User: The target is a sugar ABC transporter substrate-binding protein from Eggerthellaceae: MLSEWTLIDEVAAGTPTPGGGAAAAYVGALGSALNSMVGNLTVGKKSYVDVEDQVKECLSQLQRVREELLALSKKDSEAFAPLAACYKMPRATEEEKAQRTKAMQKALIDAIEVPLSIMKACARVIDLSDFMAHNGSKMALSDVATGVSFAKGALKGAALNIFVNAKMLEDRKLAKRYTDETECLIIEWGKRADDIYVFVLEGLR

The starting nanobody, numbered sequentially, is: EVQLVESGGGVVQPGGSLRLSCVASRIDLRYKIMAWYRQTPGNQRDWLATILVLGIELYADSVKGRFTVSRDNAKNTVYLQMNSLRPEDTALYYCRDQNDNYWGQGTLVTVSS

In silico complex, binder last:
């Protein structure tokens, strides 16, 4: 509990990290946790005995992706320092300019790959939420919809630094591959998340 | 009208392999959670494997490491690759659309020497 409040205060501070990517990874982990809560409320209930083993395996997958998202939150913060260091590199000679550019392009790629991994992990949370929406305890399905909404928001939030950093890549084909993949993830998994939310909401009405 | 049709069952010796197929008609499997089950006479259906839309695979402990579930959305088909087969794997094997709760008719696998 105290460590969670520490992250929120750090995000709110006037420092460049942890930022939106680290926050998005944490929100995605909460989406996984809410789906885990529903799975844990499902296991051991008589009316769900036929899906119990499947729910237990889903819980294992939710735990793995939650742990991954928490690790990615830390990695997102850590990816800032190498990029920031490049701005301090000397650039008086053509050789120094070339070395700075090479270092910066590598640091940009590393800074893109972390939020891309966050987005893919959020898609896994959304996919597991679909399973839980159809197989989990009906009495707790509102928490599935809450969790999938968090994962959608986290996916979209993580995307923004990919666009920012890809803009600075000299390899424009690589930049386009990153931004195209990012846009596809937003559209596809945004729609999947919305469909799950509507499915649950219609069942509550 | 929705049909799931399993195929690929047959007789195989212990240690052998089979690949089961489940082809769907009048339903698009691309957005469905699909599962495999098996049943022996006088017993309930046992869950074996589930594949989610993104391709996340869930397995029962009894088949982990031996069975692999997969999908081919272009062919509207789900597969169960069964390796290192044992006599206790002898059963009627079913696929299931877990979202809509549709079942196939089953394909028989017999593992005997």
């Amino acid at each position: 509990m105290l460590s969670e409040w520490t992250l929120i205060d750090e995000v709110a501070a006037g420092t460049p990290t942890p930022g939106g990517g680290a926050a998005a990874a944490y929100v995605g982990a909460l989406g996984s946790a809410l789906n885990s809560m529903v799975g844990n409320l499902t296991v051991g209930k008589k009316s769900y005995v036929d899906v119990e083993d499947q729910v237990k395996e889903c819980l294992s997958q939710l735990q793995r992706v939650r742990e991954e998202l928490l690790a990615l939150s830390k990695k997102d913060s850590e990816a800032f320092a190498p990029l920031a260091a490049c701005y301090k590199m000397p650039r008086a000679t053509e050789e120094e300019k070339a070395q700075r550019t090479k270092a910066m392009q590598k640091a940009l790629i590393d800074a893109i790959e972390v939020p891309l991994s966050i987005m893919k992990a959020c898609a896994r949370v959304i996919d597991l939420s679909d399973f839980m929406a159809h197989n989990g305890s009906k009495m707790a399905l509102s928490d599935v919809a809450t969790g999938v909404s968090f994962a959608k928001g986290a996916l979209k939030g993580a995307a923004l630094n990919i666009f920012v950093n890809a803009k600075m890549l000299e390899d424009r084909k690589l930049a386009k591959r990153y931004t195209d993949e990012t846009e596809c993830l937003i559209i596809e998994w945004g729609k999947r998340a919305d469909d799950i939310y509507v499915f649950v909401l219609e069942g509550l009405r | 009208e929705v049909q799931l049709v399993e195929s690929g069952g047959g007789v195989v010796q212990p240690g052998g392999s089979l690949r089961l197929s489940c082809v769907a008609s009048r339903i698009d499997l691309r957005y469905k959670i699909m599962a495999w089950y098996r049943q022996t006479p006088g017993n309930q259906r046992d869950w074996l494997a589930t594949i989610l839309v993104l391709g996340i695979e869930l397995y029962a402990d009894s088949v982990k490491g031996r069975f692999t579930v997969s999908r081919d959305n272009a062919k509207n088909t789900v597969y169960l690759q069964m390796n290192s087969l044992r006599p206790e794997d002898t059963a009627l094997y079913y696929c299931r659309d877990q979202n809509d709760n549709y079942w196939g008719q089953g394909t028989l696998v017999t593992v005997s020497s």

Where does it sit?

Advisor: On a helical surface, with CDR2 against target Asp127, Leu128 and Phe131, the framework by target Gln54 and Glu57, and CDR3 by target His134 and Asn135. Every structure and binding verdict here comes from computation, not measurement.

User: Is Tyr31 to Phe with Gln98 to Glu expected to enhance or reduce affinity?

Advisor: Expected to reduce it. In CDR1, residue 31 stops packing on target Arg192. In CDR3, residue 98 loses hydrogen bonds to target Gln54 and Asn135. Binder Thr50 also loses its bond to that Gln54. Either substitution could be responsible.

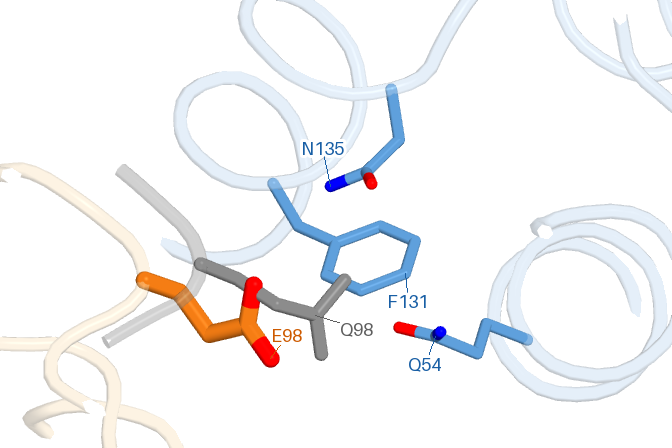
Gln98 to Glu, old side chain gray and new orange, with target Gln54, Phe131 and Asn135 in blue. In every panel, a dashed line is a polar contact in that particular model; the description keeps to bonds found in a majority of the models.

User: Rate Val53 to Tyr with Glu57 to Pro for affinity.

Advisor: Strongly negative, most likely. Both CDR2 positions keep their contacts, including residue 53's backbone hydrogen bond to target Asp127, so contacts don't explain it. Proline might strain the backbone, or tyrosine fit poorly.

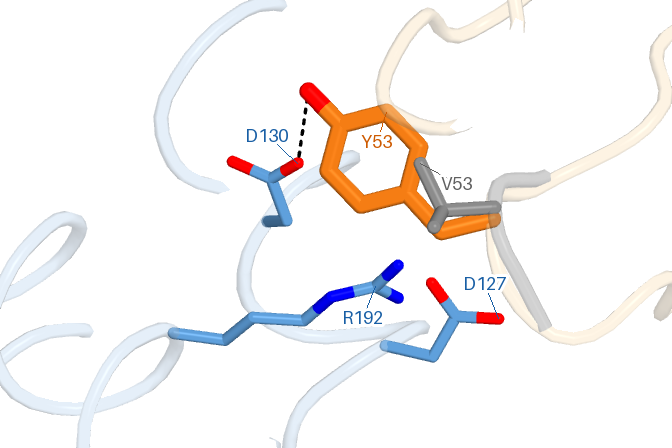
Val53 to Tyr, with target Asp127, Asp130 and Arg192.

User: Before I order Ile56 to Arg with Asn99 to Asp, does it hurt binding?

Advisor: Yes, predicted binding suffers badly, and the mutant has no reliable placement. Ile56 normally packs on target Gln61, Arg124, Asp127 and Leu128, and Asn99 on target His134. Arginine may suit that snug spot poorly, while aspartate brings negative charge near target Asp130.

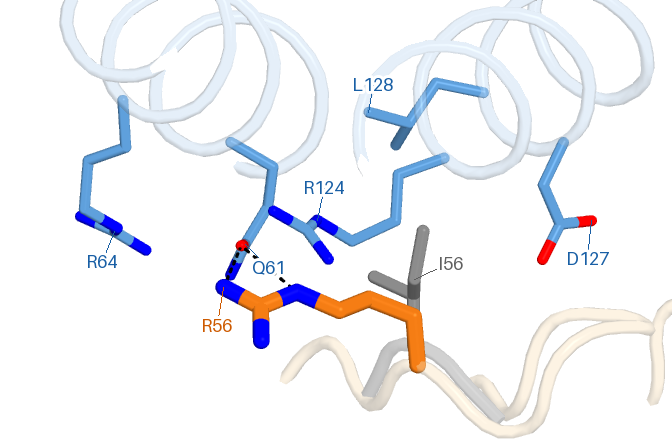
Ile56 to Arg, with target Gln61, Arg124, Asp127 and Leu128.

User: Can Leu58 to Asn with Asn99 to Asp out-bind the best design so far?

Advisor: No, it is predicted to fall far short, with no dependable pose. Leu58 rests on target Glu57 and Cys58, and asparagine would give up that hydrophobic cover. Asp99 is again a suspect too.

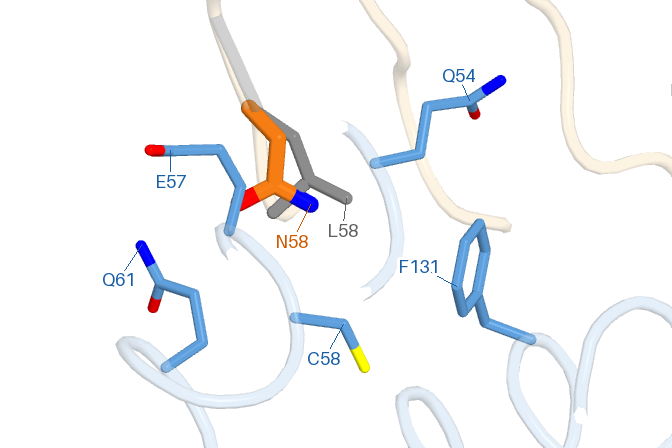
Leu58 to Asn, overlaid on the earlier pose, with target Glu57, Cys58 and Phe131.

User: Is binder Glu57 to Lys an upgrade or a downgrade?

Advisor: Neither; a sideways move in the prediction. Both side chains only graze target Gln61, which probably explains why reversing the charge matters so little.

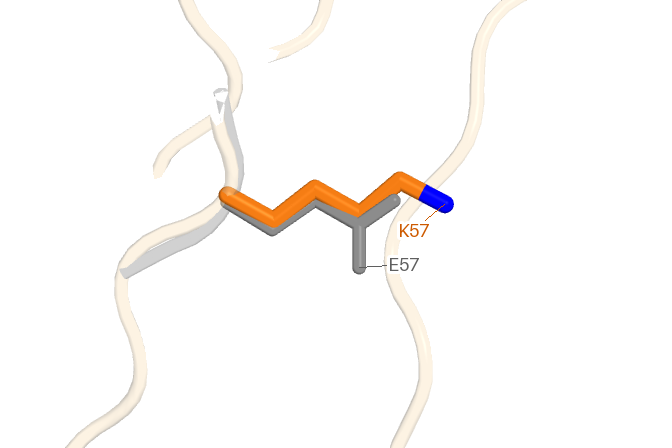
Binder Glu57 to Lys, with no target residue near enough to draw.

User: Does Ile33 to Tyr reduce affinity?

Advisor: No, predicted affinity stays about the same. This CDR1 residue still packs on target Asp130 and Phe131, and adds hydrogen bonds to the former and the latter's backbone. Binder Thr50 and Gln98 each lose one, perhaps cancelling the gain.

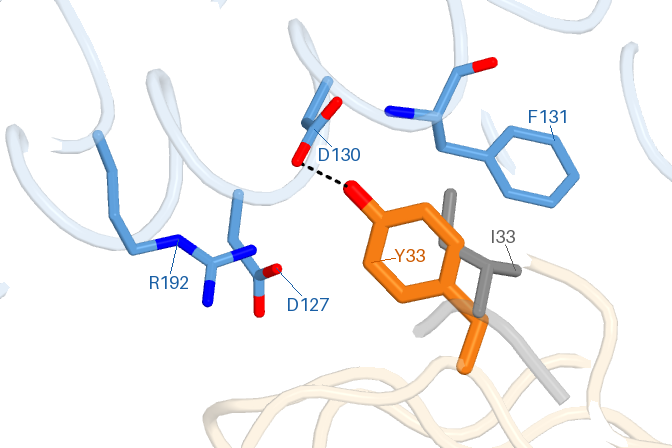
Ile33 to Tyr, with target Asp130 and Phe131.

User: Should Tyr31 to His, Val53 to Thr, Ile56 to Tyr and Leu58 to Ile together enhance or reduce affinity?

Advisor: They are expected to reduce it sharply, leaving no trustworthy pose. All four positions normally pack on the target, from its Arg192 across to its Cys58. Reshaping three CDR2 contacts at once may spoil the fit, but no single culprit emerges.

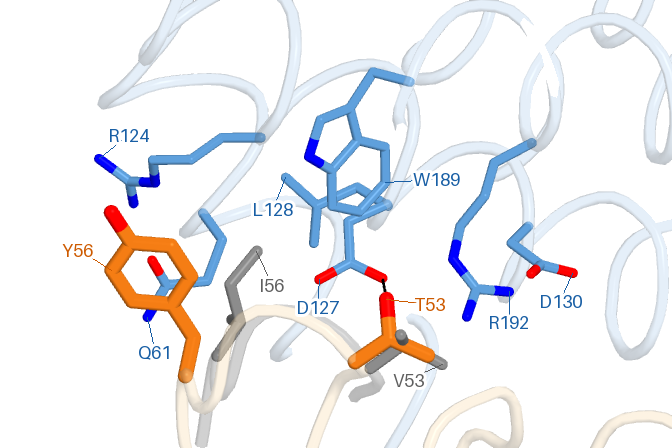
Val53 to Thr and Ile56 to Tyr, with target Gln61, Arg124, Asp127 and Arg192.

User: How does binder Glu57 to His rate?

Advisor: Null, most likely. Histidine just brushes target Gln61, like glutamate and lysine, suggesting this side chain contributes little.

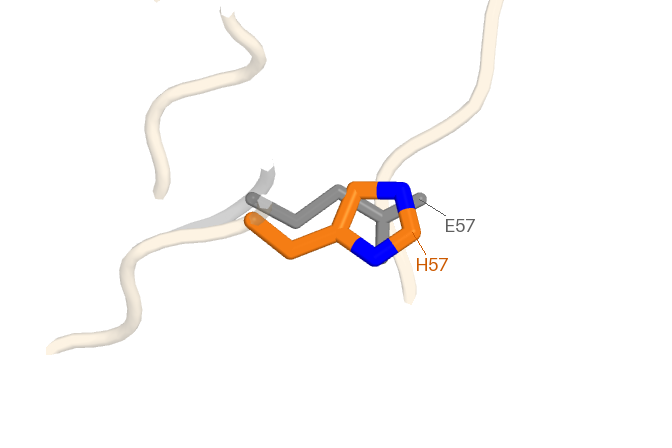
Binder Glu57 to His, with no target residue close enough to show.

User: Would ordering Ile33 to Lys, Leu54 to Tyr, Ile56 to Arg and Glu57 to Ser cost me binding?

Advisor: Yes, heavily, by prediction, and the placement becomes uncertain. Leu54 normally nestles against target Ala123, Arg124, Asp127 and Trp189, where tyrosine may be too bulky. Two hydrophobic isoleucines also become charged, so blame can't be assigned.

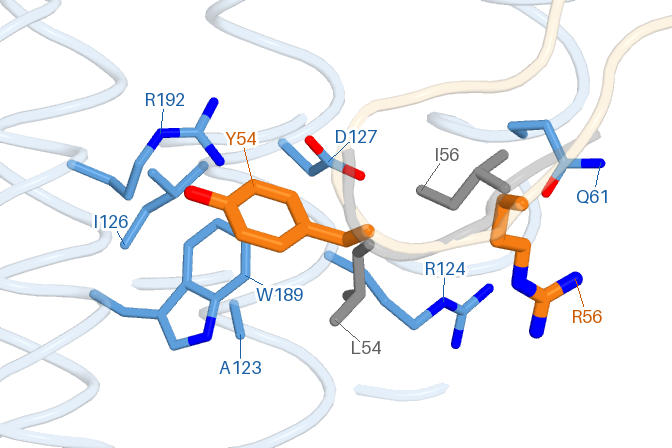
Leu54 to Tyr and Ile56 to Arg, overlaid on the earlier pose, with target Arg124, Asp127 and Trp189.

User: Can Leu52 to Lys, Leu54 to Phe, Gly55 to Arg and Tyr59 to Trp beat the best design so far?

Advisor: No, this mutant is predicted to trail far behind, without a settled pose. Leu52 covers target Asp127, Leu128 and Phe131, so lysine could bury a charge against two hydrophobic side chains. Position 54 also grows bulkier, while Gly55 and Tyr59 have little contact to lose.

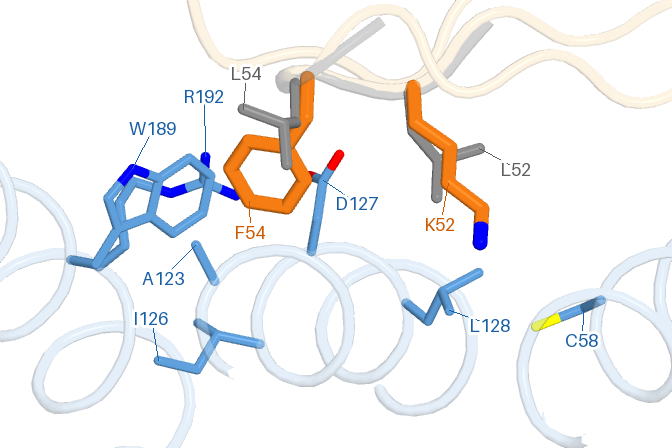
Leu54 to Phe and Leu52 to Lys, overlaid on the earlier pose, with target Asp127, Leu128 and Trp189.

User: Is Tyr31 to Pro with Gln98 to Thr an upgrade or a downgrade?

Advisor: A predicted upgrade, and now the best design so far. Pro31 only grazes target Arg192, and Thr98 drops glutamine's hydrogen bonds. Binder Thr50 loses its bond to target Gln54 but, along with Leu58, gains packing on target Phe131. The Phe31 and Glu98 mutant has similar losses, so contacts don't clearly explain the gain.

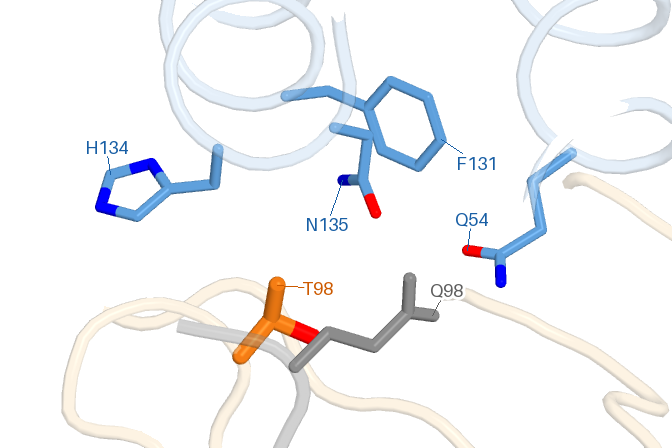
Gln98 to Thr, with target Gln54, His134 and Asn135.

User: Does Tyr59 to Phe lower affinity?

Advisor: No, the prediction is essentially unchanged. Either ring hardly reaches target Glu57, so the hydroxyl seems dispensable.

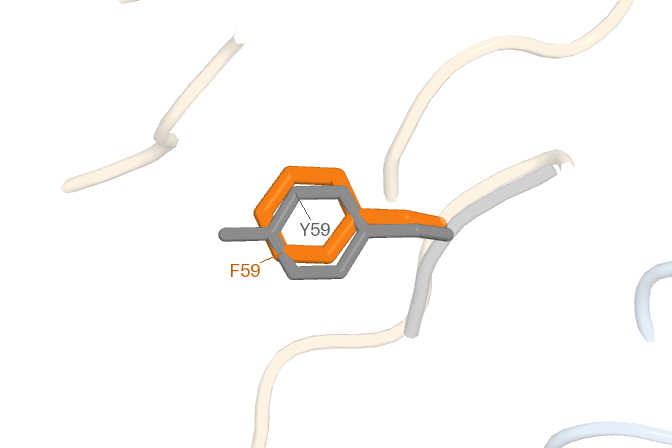
Tyr59 to Phe, with no target residue near enough to draw.

User: Is Leu58 to Phe expected to enhance or reduce affinity?

Advisor: Expected to enhance it, and this lone substitution is carried forward. The ring keeps packing on target Glu57, Cys58 and Phe131 and reaches target Leu128, plausibly filling the hydrophobic patch better. Binder Thr50 regains its hydrogen bond to target Gln54, and binder Asp61 no longer sits close to the like charge of target Glu57.

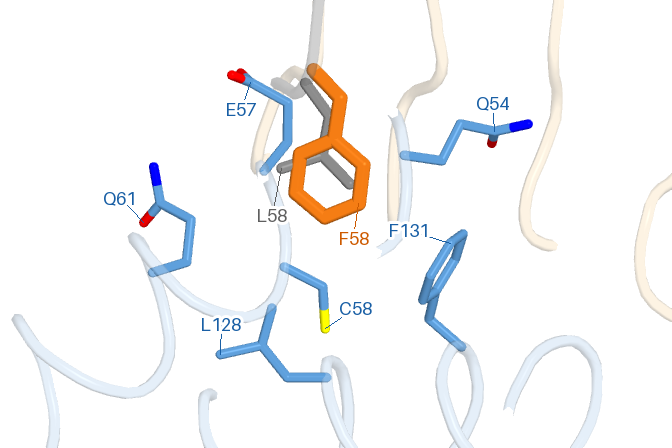
Leu58 to Phe, with target Glu57, Cys58, Leu128 and Phe131.

User: Rate Tyr59 to Val with Asn99 to Ala.

Advisor: Null, most likely. Residue 59 remains peripheral. Ala99 still packs on target His134 but loses the hydrogen bond Asn99 now makes to target Asp130, apparently at little cost.

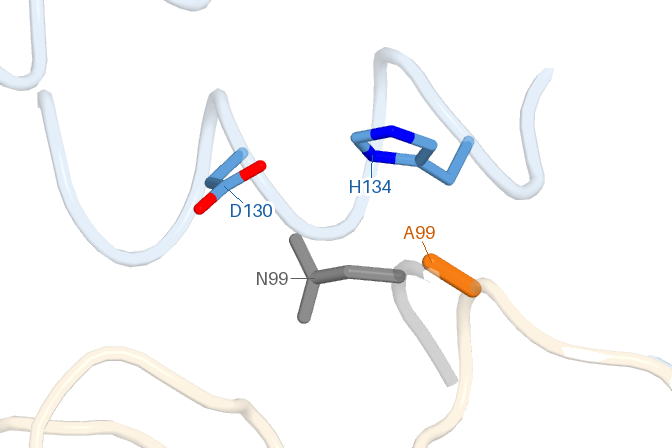
Asn99 to Ala, with target Asp130 and His134.

User: Before I order Gly55 to Glu, Glu57 to Lys, Thr98 to Gln and Asp100 to Gly together, do they hurt binding?

Advisor: No, they are predicted to help, and all four are kept. Restored Gln98 packs on target Phe131 and hydrogen-bonds to target Asn135. Binder Asn99 gains bonds to target His134, Asn135 and the Asp130 backbone. Binder positions 55, 57 and 100 make little or no contact. Gly100 might let CDR3 settle closer, but its effect isn't isolated.

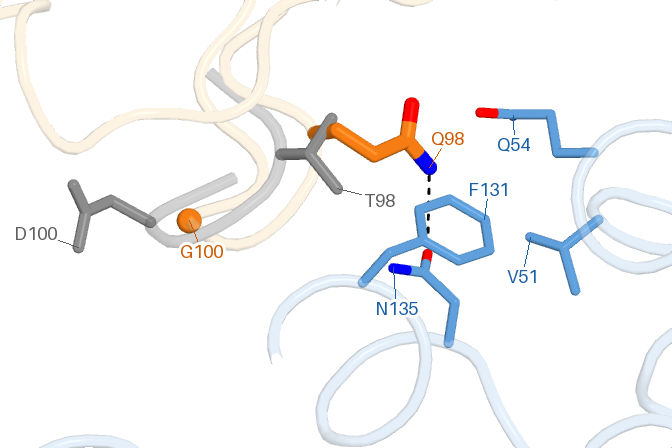
Thr98 to Gln and Asp100 to Gly, with target Gln54, Phe131 and Asn135.

User: Can Arg30 to Leu with Leu52 to Arg out-bind the best design so far?

Advisor: No, it is predicted to fall well short, with no credible pose. Arg30 only skims target Arg192, whereas Leu52 packs on target Asp127 and Leu128. Charge at 52 is the likelier problem, despite the nearby aspartate.

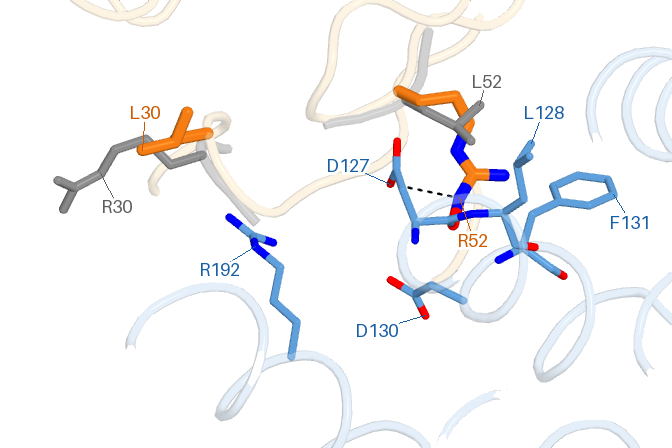
Leu52 to Arg and Arg30 to Leu, with target Asp127, Leu128 and Arg192.

User: Is Phe58 to Asp an upgrade or a downgrade?

Advisor: A large predicted downgrade, leaving the pose unresolved. Aspartate probably strips the cover from target Cys58, Leu128 and Phe131 while placing negative charge beside target Glu57.

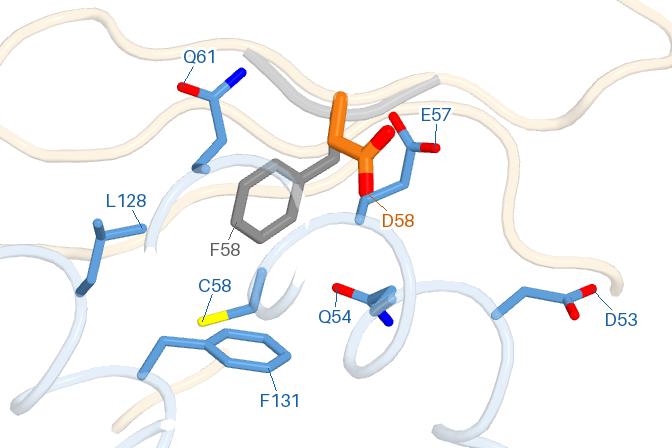
Phe58 to Asp, overlaid on the earlier pose, with target Glu57, Cys58, Leu128 and Phe131.

User: Do Leu52 to Gly, Leu54 to Val, Phe58 to Trp and Asn99 to Ser together reduce affinity?

Advisor: Yes, predicted affinity drops steeply. Gly52 gives up packing on target Asp127 and Leu128, Val54 loses target Ala123, and Ser99 loses asparagine's hydrogen bonds. Trp58 keeps phenylalanine's contacts and adds a bond to the backbone of target Gln54, which apparently cannot compensate.

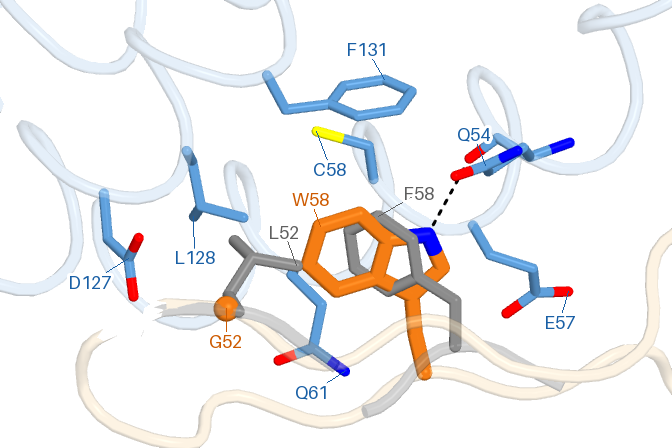
Phe58 to Trp and Leu52 to Gly, with target Gln54, Asp127, Leu128 and Phe131.

User: Which design comes out best?

Advisor: The one carrying Tyr31 to Pro, Gly55 to Glu, Glu57 to Lys, Leu58 to Phe and Asp100 to Gly. Its interface is confidently modelled, and it is predicted to bind far better than the start: EVQLVESGGGVVQPGGSLRLSCVASRIDLRPKIMAWYRQTPGNQRDWLATILVLEIKFYADSVKGRFTVSRDNAKNTVYLQMNSLRPEDTALYYCRDQNGNYWGQGTLVTVSS

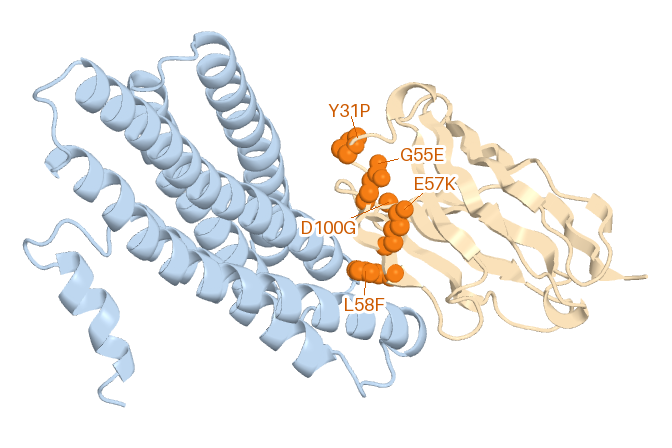
The final complex, target pale blue and binder pale orange, with side chains that differ from the start as orange spheres.

User: What does this target want from a binder?

Advisor: The predictions favor a hydrophobic CDR2. Binder Leu52, Leu54 and Ile56 cover the surface around target Arg124, Asp127 and Leu128, while the backbone at 53 and 54 hydrogen-bonds to that aspartate. Phenylalanine at 58, against target Cys58, Leu128 and Phe131, is the clearest single gain.

Around that core, the favored design has Ile33 on target Phe131, Tyr37 and Thr50 bonding to target Gln54, and Lys64 in a salt bridge with target Glu57. Neutral amides at binder 98 and 99 suit target His134 and Asn135, though neither seems indispensable. Binder 57 and 59 tolerate several side chains.

The predictions disfavor aspartate at 58. They also argue against charge at 52 or 56, acids at 98 or 99, aromatics at 54, glycine at 52 and proline at 57, though those appear only alongside other substitutions.